Student: The target is immunity protein 27 of a polymorphic toxin system from Sphingomonadales.

Target sequence: MMDPLLPHEIELTGKWIALDGDVQGDAVCERIDYLTEILDVVQDHPQAGGWRRLFRDPADGRYWELTYPQAELHAGGPPALRWISDDEMKQEYGFSG

Starting minibinder: RYRRVYNILRNVIFRLSRRNRRLAKLARRFYYNLTDEQLDRIADAIEEGESNEEIAEIIVEEFREFLRERGELDEEIEEQIEEFREAVREALAQ

Here is the predicted structure of the unmutated complex.
């Protein structure tokens, strides 16, 4: 079982490792994958599509953004999940409530 | 040129992760380790306007070959290939 998001967390950044002869994600990647399974999906970014995706944590109402900070890497690189403020969310995703 | 291919495959993995975590891990390994030749073949099919069914067949066969090369295509995974195919169809329909 992976841990839920904690109140003090603001960013999870995955990394790639070499395992069994393949590129694979590290433990943070696996946690991000788990979290994206359980958080509420809100929408994709209107300009970036699947490269930026907005989630909501139902436990406390915080919004989180899935991004790929090393997108120049093959396959877009490993994922990151970061807290996003209400102001930034409204600006980037056009939320009108 | 590969941006659309990456978008499709990330959506496939996302859809699978909500239904079949084991298959999603294999699809993620496939995605992270795609060759330039595989990317070119998928991208070419998209750019030439091939049908979604034809594009899906290409992706599914590349995934099967990836699994076969690594000894991961056992009877259980073989039965689950249709879940992967369906996720690809759904991602392409967006």
């Amino acid at each position: 079982m992976m841990d839920p998001l904690l109140p003090h967390e603001i960013e999870l950044t995955g990394k790639w490792i070499a395992l069994d002869g393949d590129v694979q994600g590290d433990a943070v990647c696996e946690r991000i994958d788990y979290l994206t399974e359980i958080l509420d999906v809100v929408q994709d970014h209107p300009q970036a599509g699947g490269w930026r995706r907005l989630f909501r944590d139902p436990a406390d109402g915080r919004y989180w953004e899935l991004t790929y900070p090393q997108a120049e890497l093959h396959a877009g690189g490993p994922p990151a999940l970061r807290w996003i403020s209400d102001d930034e969310m409204k600006q980037e995703y056009g939320f009108s409530g | 040129r590969y941006r659309r291919v990456y978008n499709i495959l990330r959506n496939v993995i996302f859809r699978l992760s909500r239904r079949n975590r084991r298959l999603a891990k294999l699809a993620r390994r496939f995605y992270y380790n795609l060759t330039d030749e595989q990317l070119d073949r998928i991208a070419d099919a998209i750019e030439e306007g091939e049908s979604n069914e034809e594009i899906a067949e290409i992706i599914v066969e590349e995934f099967r070959e990836f699994l076969r090369e690594r000894g991961e295509l056992d009877e259980e995974i073989e039965e689950q290939i249709e879940e992967f195919r369906e996720a690809v169809r759904e991602a392409l329909a967006q």

Tutor: All structures and binding changes here are computed predictions, not laboratory measurements.

Student: Would F14R/Y31K/E72L hurt the binder's grip on the target?

Tutor: No, predicted binding improves greatly, and this design becomes the reference. In helix 1, F14 lies against target V41, R53 and F55, whereas R14 meets target T36 and forms a salt bridge with neighbouring E37. Binder I13 and S17 also gain contacts with that acidic helix. In helix 2, K31 gives up the tyrosine's hydrogen bond to the backbone of target A75, while loop position 72 has no lasting contact either way. The new charge pair plausibly helps, but this design cannot separate the three mutations.

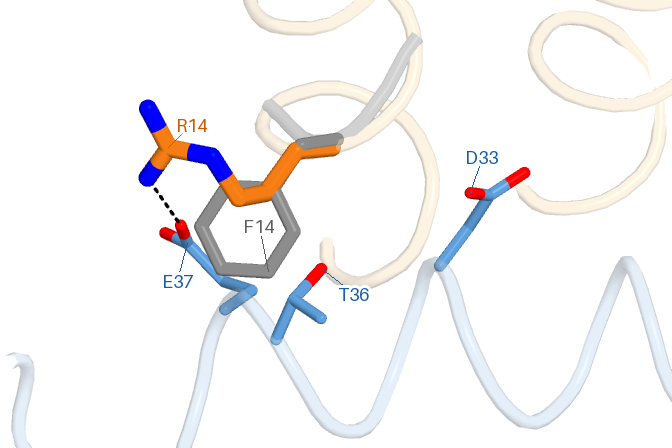
F14R is shown near target D33, T36 and E37, with the old binder laid onto the new pose, the old side chain gray, the new orange and target residues blue. The close-ups each come from a single predicted structure, whose polar contacts are dashed; the text counts only contacts that most of the models share.

Student: Does adding I13V/I59F make it bind less or more avidly?

Tutor: More avidly, by prediction, so both mutations carry forward. The smaller V13 in helix 1 touches target D33 as isoleucine does, and position 59 in helix 4 makes no steady target contact. The contacts don't explain the gain.

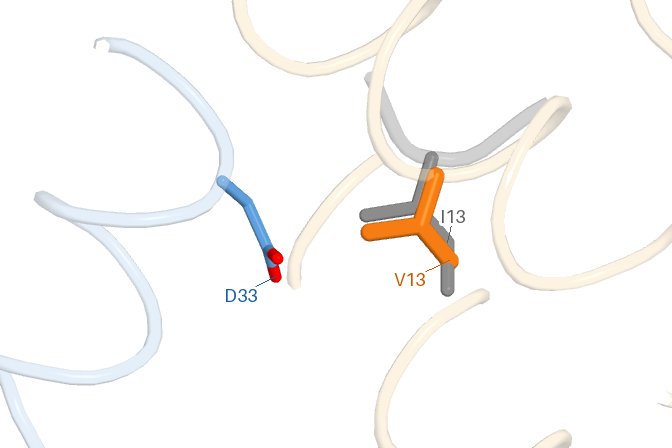
I13V is shown beside target D33.

Student: Is S17G a favourable change?

Tutor: No, it is predicted to be strongly unfavourable. S17 in helix 1 nestles against target D33 and Y34, while glycine only grazes target E37. Binder V13 and R18 lose contacts too. Glycine removes the side chain and may also loosen the helix.

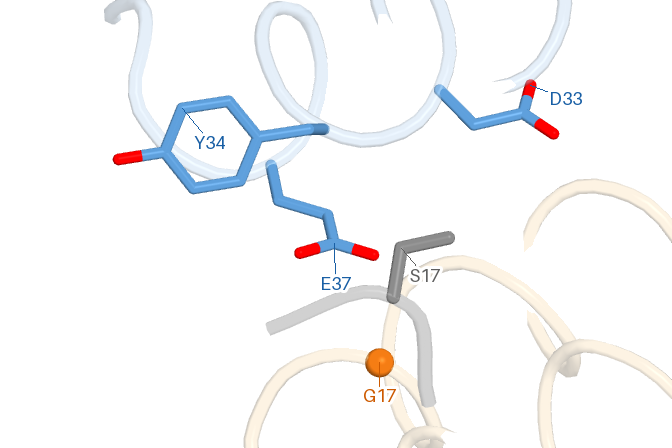
S17G is shown with target D33, Y34 and E37.

Student: Would R28K weaken the grip?

Tutor: Yes, modelled binding falls sharply. R28 in helix 2 rests on target E30 and forms a salt bridge with target D33. The lysine design cannot be placed reliably, so its contacts are unknown. Since the charge is unchanged, arginine's reach or its broad hydrogen-bonding tip probably matters.

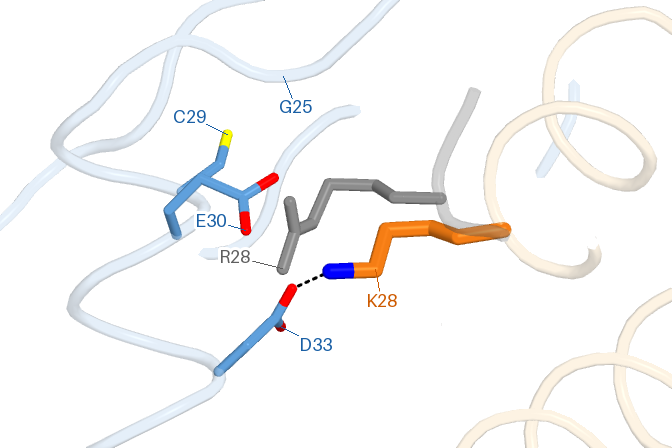
R28K is shown with target G25, C29, E30 and D33.

Student: Does K25Q/Y32V bind less or more avidly than the reference?

Tutor: Much less avidly, the prediction says. Both positions are in helix 2. Q25 gains a hydrogen bond to target E30, which lysine hardly reaches. Y32 lies against target W16, Q24 and A75; valine keeps only W16 of these, adding target V23 and a backbone hydrogen bond to target H74. Losing the ring may be the cost, though neither mutation is isolated.

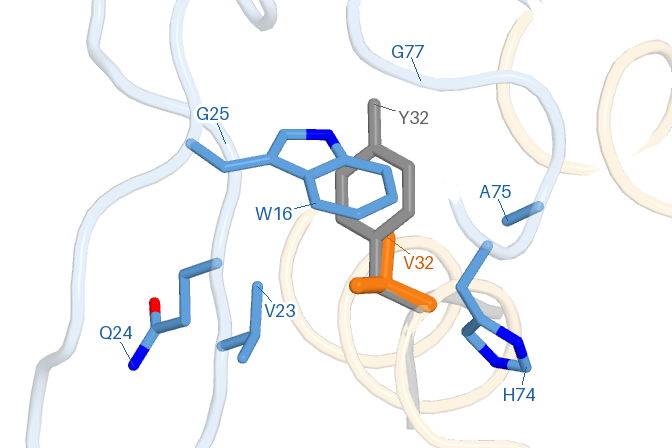
Y32V is shown among target residues including W16, V23, Q24, H74 and A75.

Student: Is Y6W favourable for binding?

Tutor: Yes, it is predicted to be favourable, and it joins the reference. Y6 in helix 1 hydrogen-bonds to target H74 and touches target A75. Tryptophan gives up that bond but packs against target W51, H74 and A75. Its larger ring seems to cover this aromatic patch better.

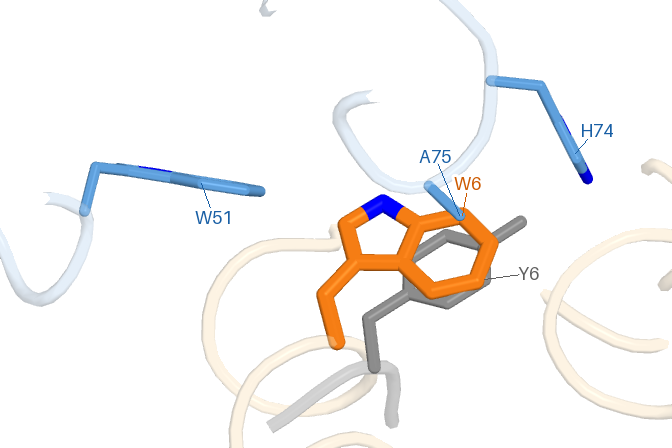
Y6W is shown with target W51, H74 and A75.

Student: Would W6Y/R10K/R70H hurt the grip?

Tutor: Yes, expected binding is far weaker. Position 6 returns to the less favoured tyrosine. K10 in helix 1 keeps arginine's contacts with target G50, W51 and Y68, except for the hydrogen bond to Y68. In helix 4, H70 replaces a salt bridge to target D22 with a hydrogen bond. Any of these could contribute.

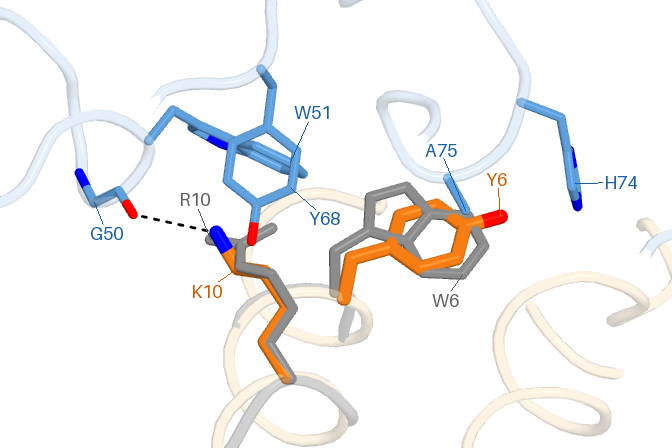
W6Y/R10K is shown with target G50, W51, Y68, H74 and A75.

Student: Does R14L/K31V bind less or more avidly?

Tutor: Far less avidly, as modelled. L14 loses the salt bridge to target E37 and touches target R53 instead, while binder V13 and S17 lose their hold on the acidic helix. Position 31 only brushes the target either way, so the contacts point toward position 14 without proving it responsible.

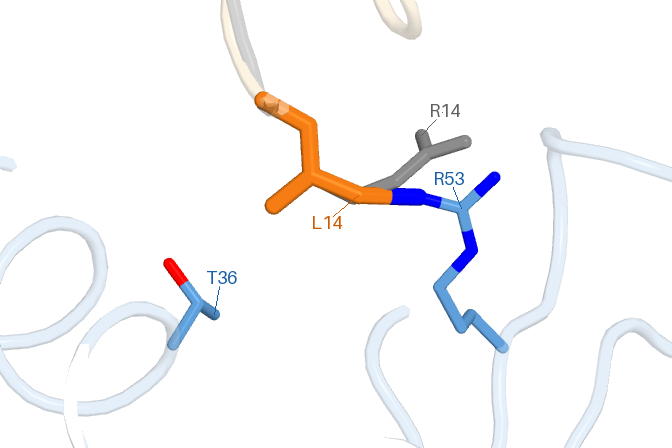
R14L is shown near target T36 and R53, with the old binder laid onto the new pose.

Student: Is R28S a favourable change?

Tutor: No, it is computed to be very unfavourable. Serine keeps neither of arginine's contacts with target E30 and D33, and binder R21 also loses its packing against E30. Together with R28K, this suggests the site needs both reach and positive charge.

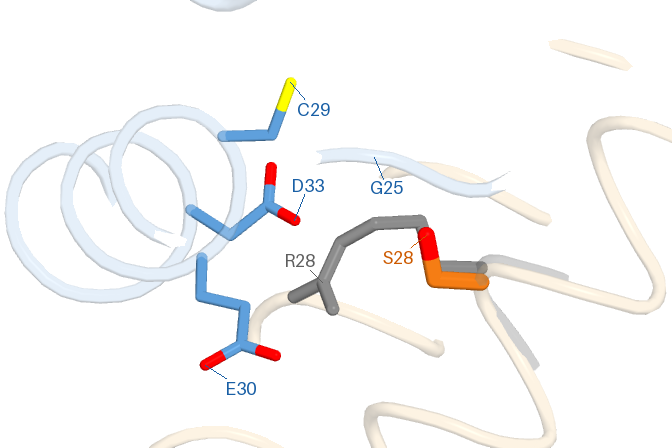
R28S is shown with target G25, C29, E30 and D33.

Student: Would L34Y loosen the binder's grip?

Tutor: No, predicted binding holds about steady, and the reference keeps leucine. This binder loop residue trades a backbone hydrogen bond to target H74 for packing against it. Contacts also shift around binder W6, R10 and Y32, and the gains and losses may cancel.

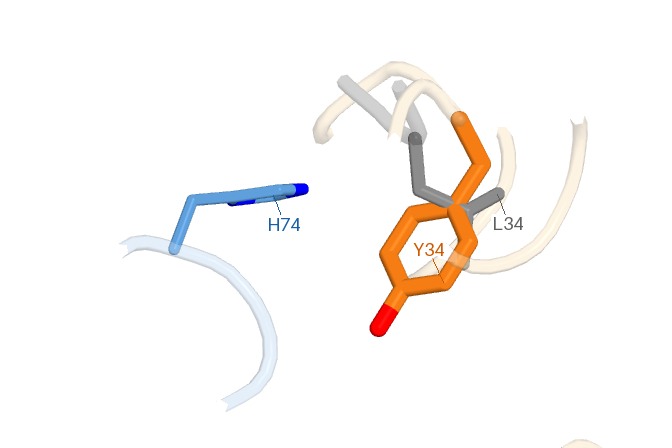
Binder mutation L34Y is shown beside target H74.

Student: Does R29Q bind less or more avidly than the reference?

Tutor: Much less avidly, by prediction. R29 in helix 2 forms a salt bridge with target D22, hydrogen-bonds to the backbone of target D20 and leans on target Q24. Glutamine keeps only the Q24 contact, probably because it is shorter and uncharged.

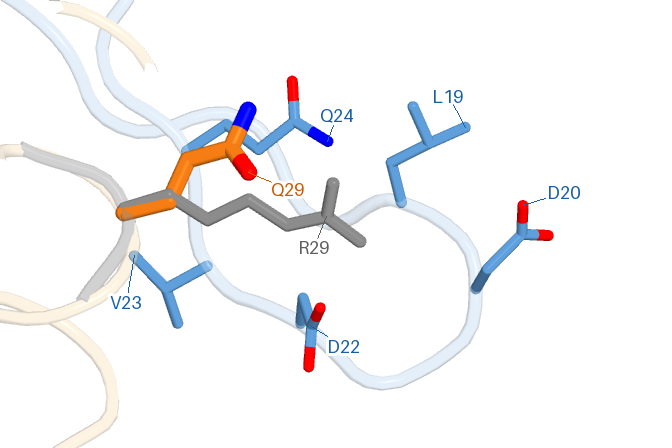
R29Q is shown with target L19, D20, D22, V23 and Q24.

Student: Is S17Q/Y32A favourable?

Tutor: No, modelled binding is far worse. Q17 touches target E37 instead of target D33 and Y34, and A32 scarcely reaches the surface around target W16 and A75 that tyrosine covers. New salt bridges from binder R21 and K25 evidently don't compensate. Extra bulk at 17, the missing ring at 32, or both could be responsible.

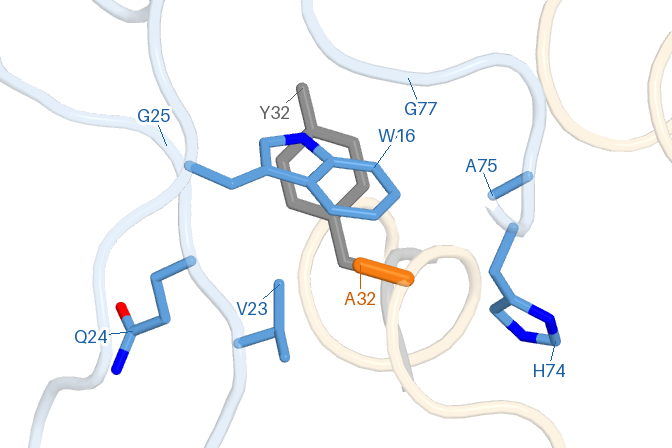
Y32A is shown among target residues including W16, V23, Q24, H74 and A75.

Student: Would R14F/N33S hurt the grip?

Tutor: Yes, it is predicted to weaken binding greatly. In the reference, R14 pairs with target E37, while N33 in helix 2 touches target D22 and hydrogen-bonds to the backbone of target V23. No dependable arrangement emerges for the new complex, so its contacts cannot show which mutation matters more.

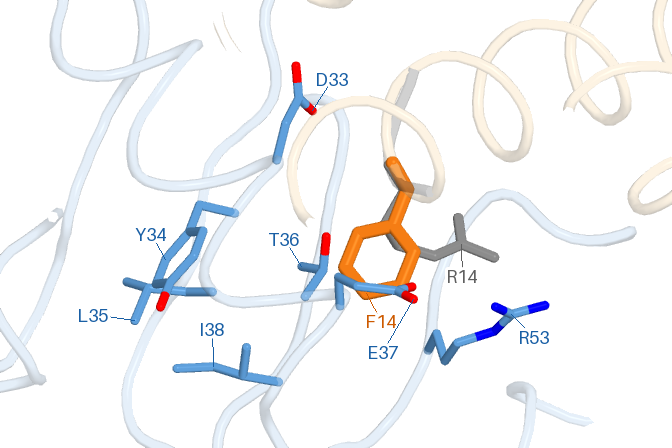
R14F is shown near target residues including T36, E37 and R53, with the variant laid onto the earlier design's pose.

Student: Does R14Y alone bind less or more avidly?

Tutor: Far less avidly, as computed. Tyrosine loses arginine's contacts with target T36 and E37 and merely skims target V41 and R53. Binder V13 and S17 lose contacts as well. This single mutation supports the idea that R14 anchors helix 1 against the target's acidic helix.

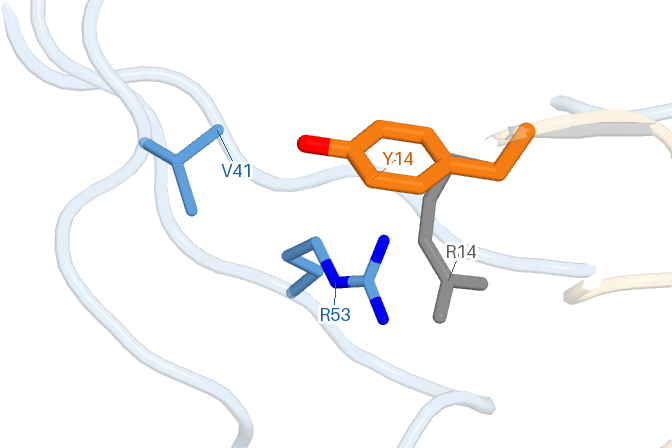
R14Y is shown near target V41 and R53, with the old binder laid onto the new pose.

Student: Is R10W a favourable change?

Tutor: It is predicted to be about neutral, so the reference keeps arginine. R10 touches target W51 and hydrogen-bonds to target Y68 and the G50 backbone. Tryptophan instead lies against target T36, R53, F55 and L66, and binder N7 and R14 gain hydrogen bonds. One set of contacts apparently substitutes for the other.

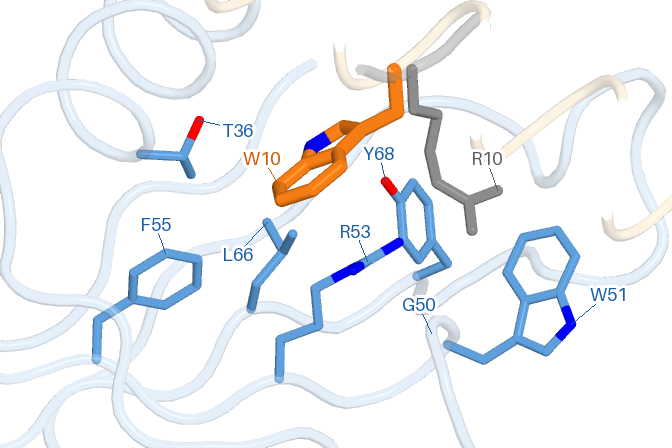
R10W is shown with target T36, G50, W51, R53, F55, L66 and Y68.

Student: Would R10I/R14P weaken the grip?

Tutor: Yes, expected binding drops steeply. I10 retains only the contact with target W51, and P14 loses the salt bridge to target E37, hardly touching that helix. Proline may also distort binder helix 1, though the two mutations' effects cannot be separated.

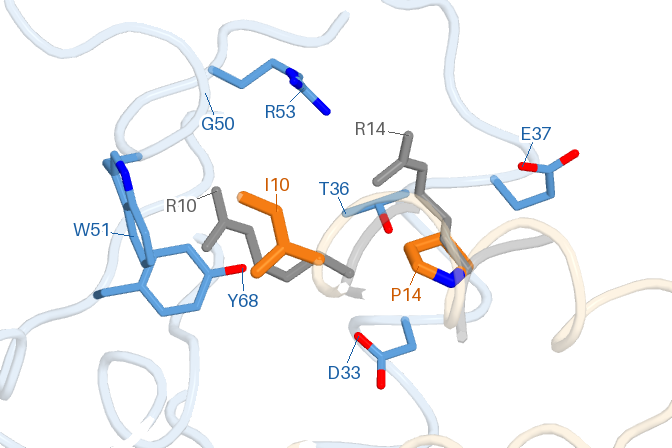
R10I/R14P is shown with target residues including T36, E37, G50, W51 and Y68.

Student: Which design is best overall?

Tutor: The one carrying Y6W/I13V/F14R/Y31K/I59F/E72L, which has a confidently modelled interface and far better predicted binding than the start.

Its sequence: RYRRVWNILRNVVRRLSRRNRRLAKLARRFKYNLTDEQLDRIADAIEEGESNEEIAEIFVEEFREFLRERGLLDEEIEEQIEEFREAVREALAQ

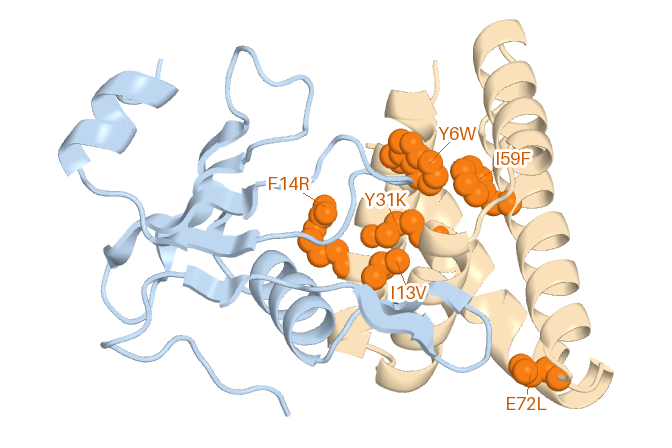
The whole final complex is shown with the target pale blue, the binder pale orange and side chains that differ from the start as orange spheres.

Student: What does this target want from a binder?

Tutor: The predictions favour arginines facing its acidic residues: binder R14 with target E37, R28 with target D33, and R29 with target D22. Binder R21 and R70 add salt bridges, though neither is tested alone. Aromatic packing is favoured too, with tryptophan at binder position 6 against target W51, H74 and A75, and probably tyrosine at 32 against target W16. Serine suits binder position 17, while 10 accepts arginine or tryptophan and 34 accepts leucine or tyrosine.

The predictions argue against uncharged replacements at binder positions 14, 28 and 29, against even lysine at 28, and against glycine at 17. Shrinking Y32 also looks risky, although that evidence comes only from paired mutations.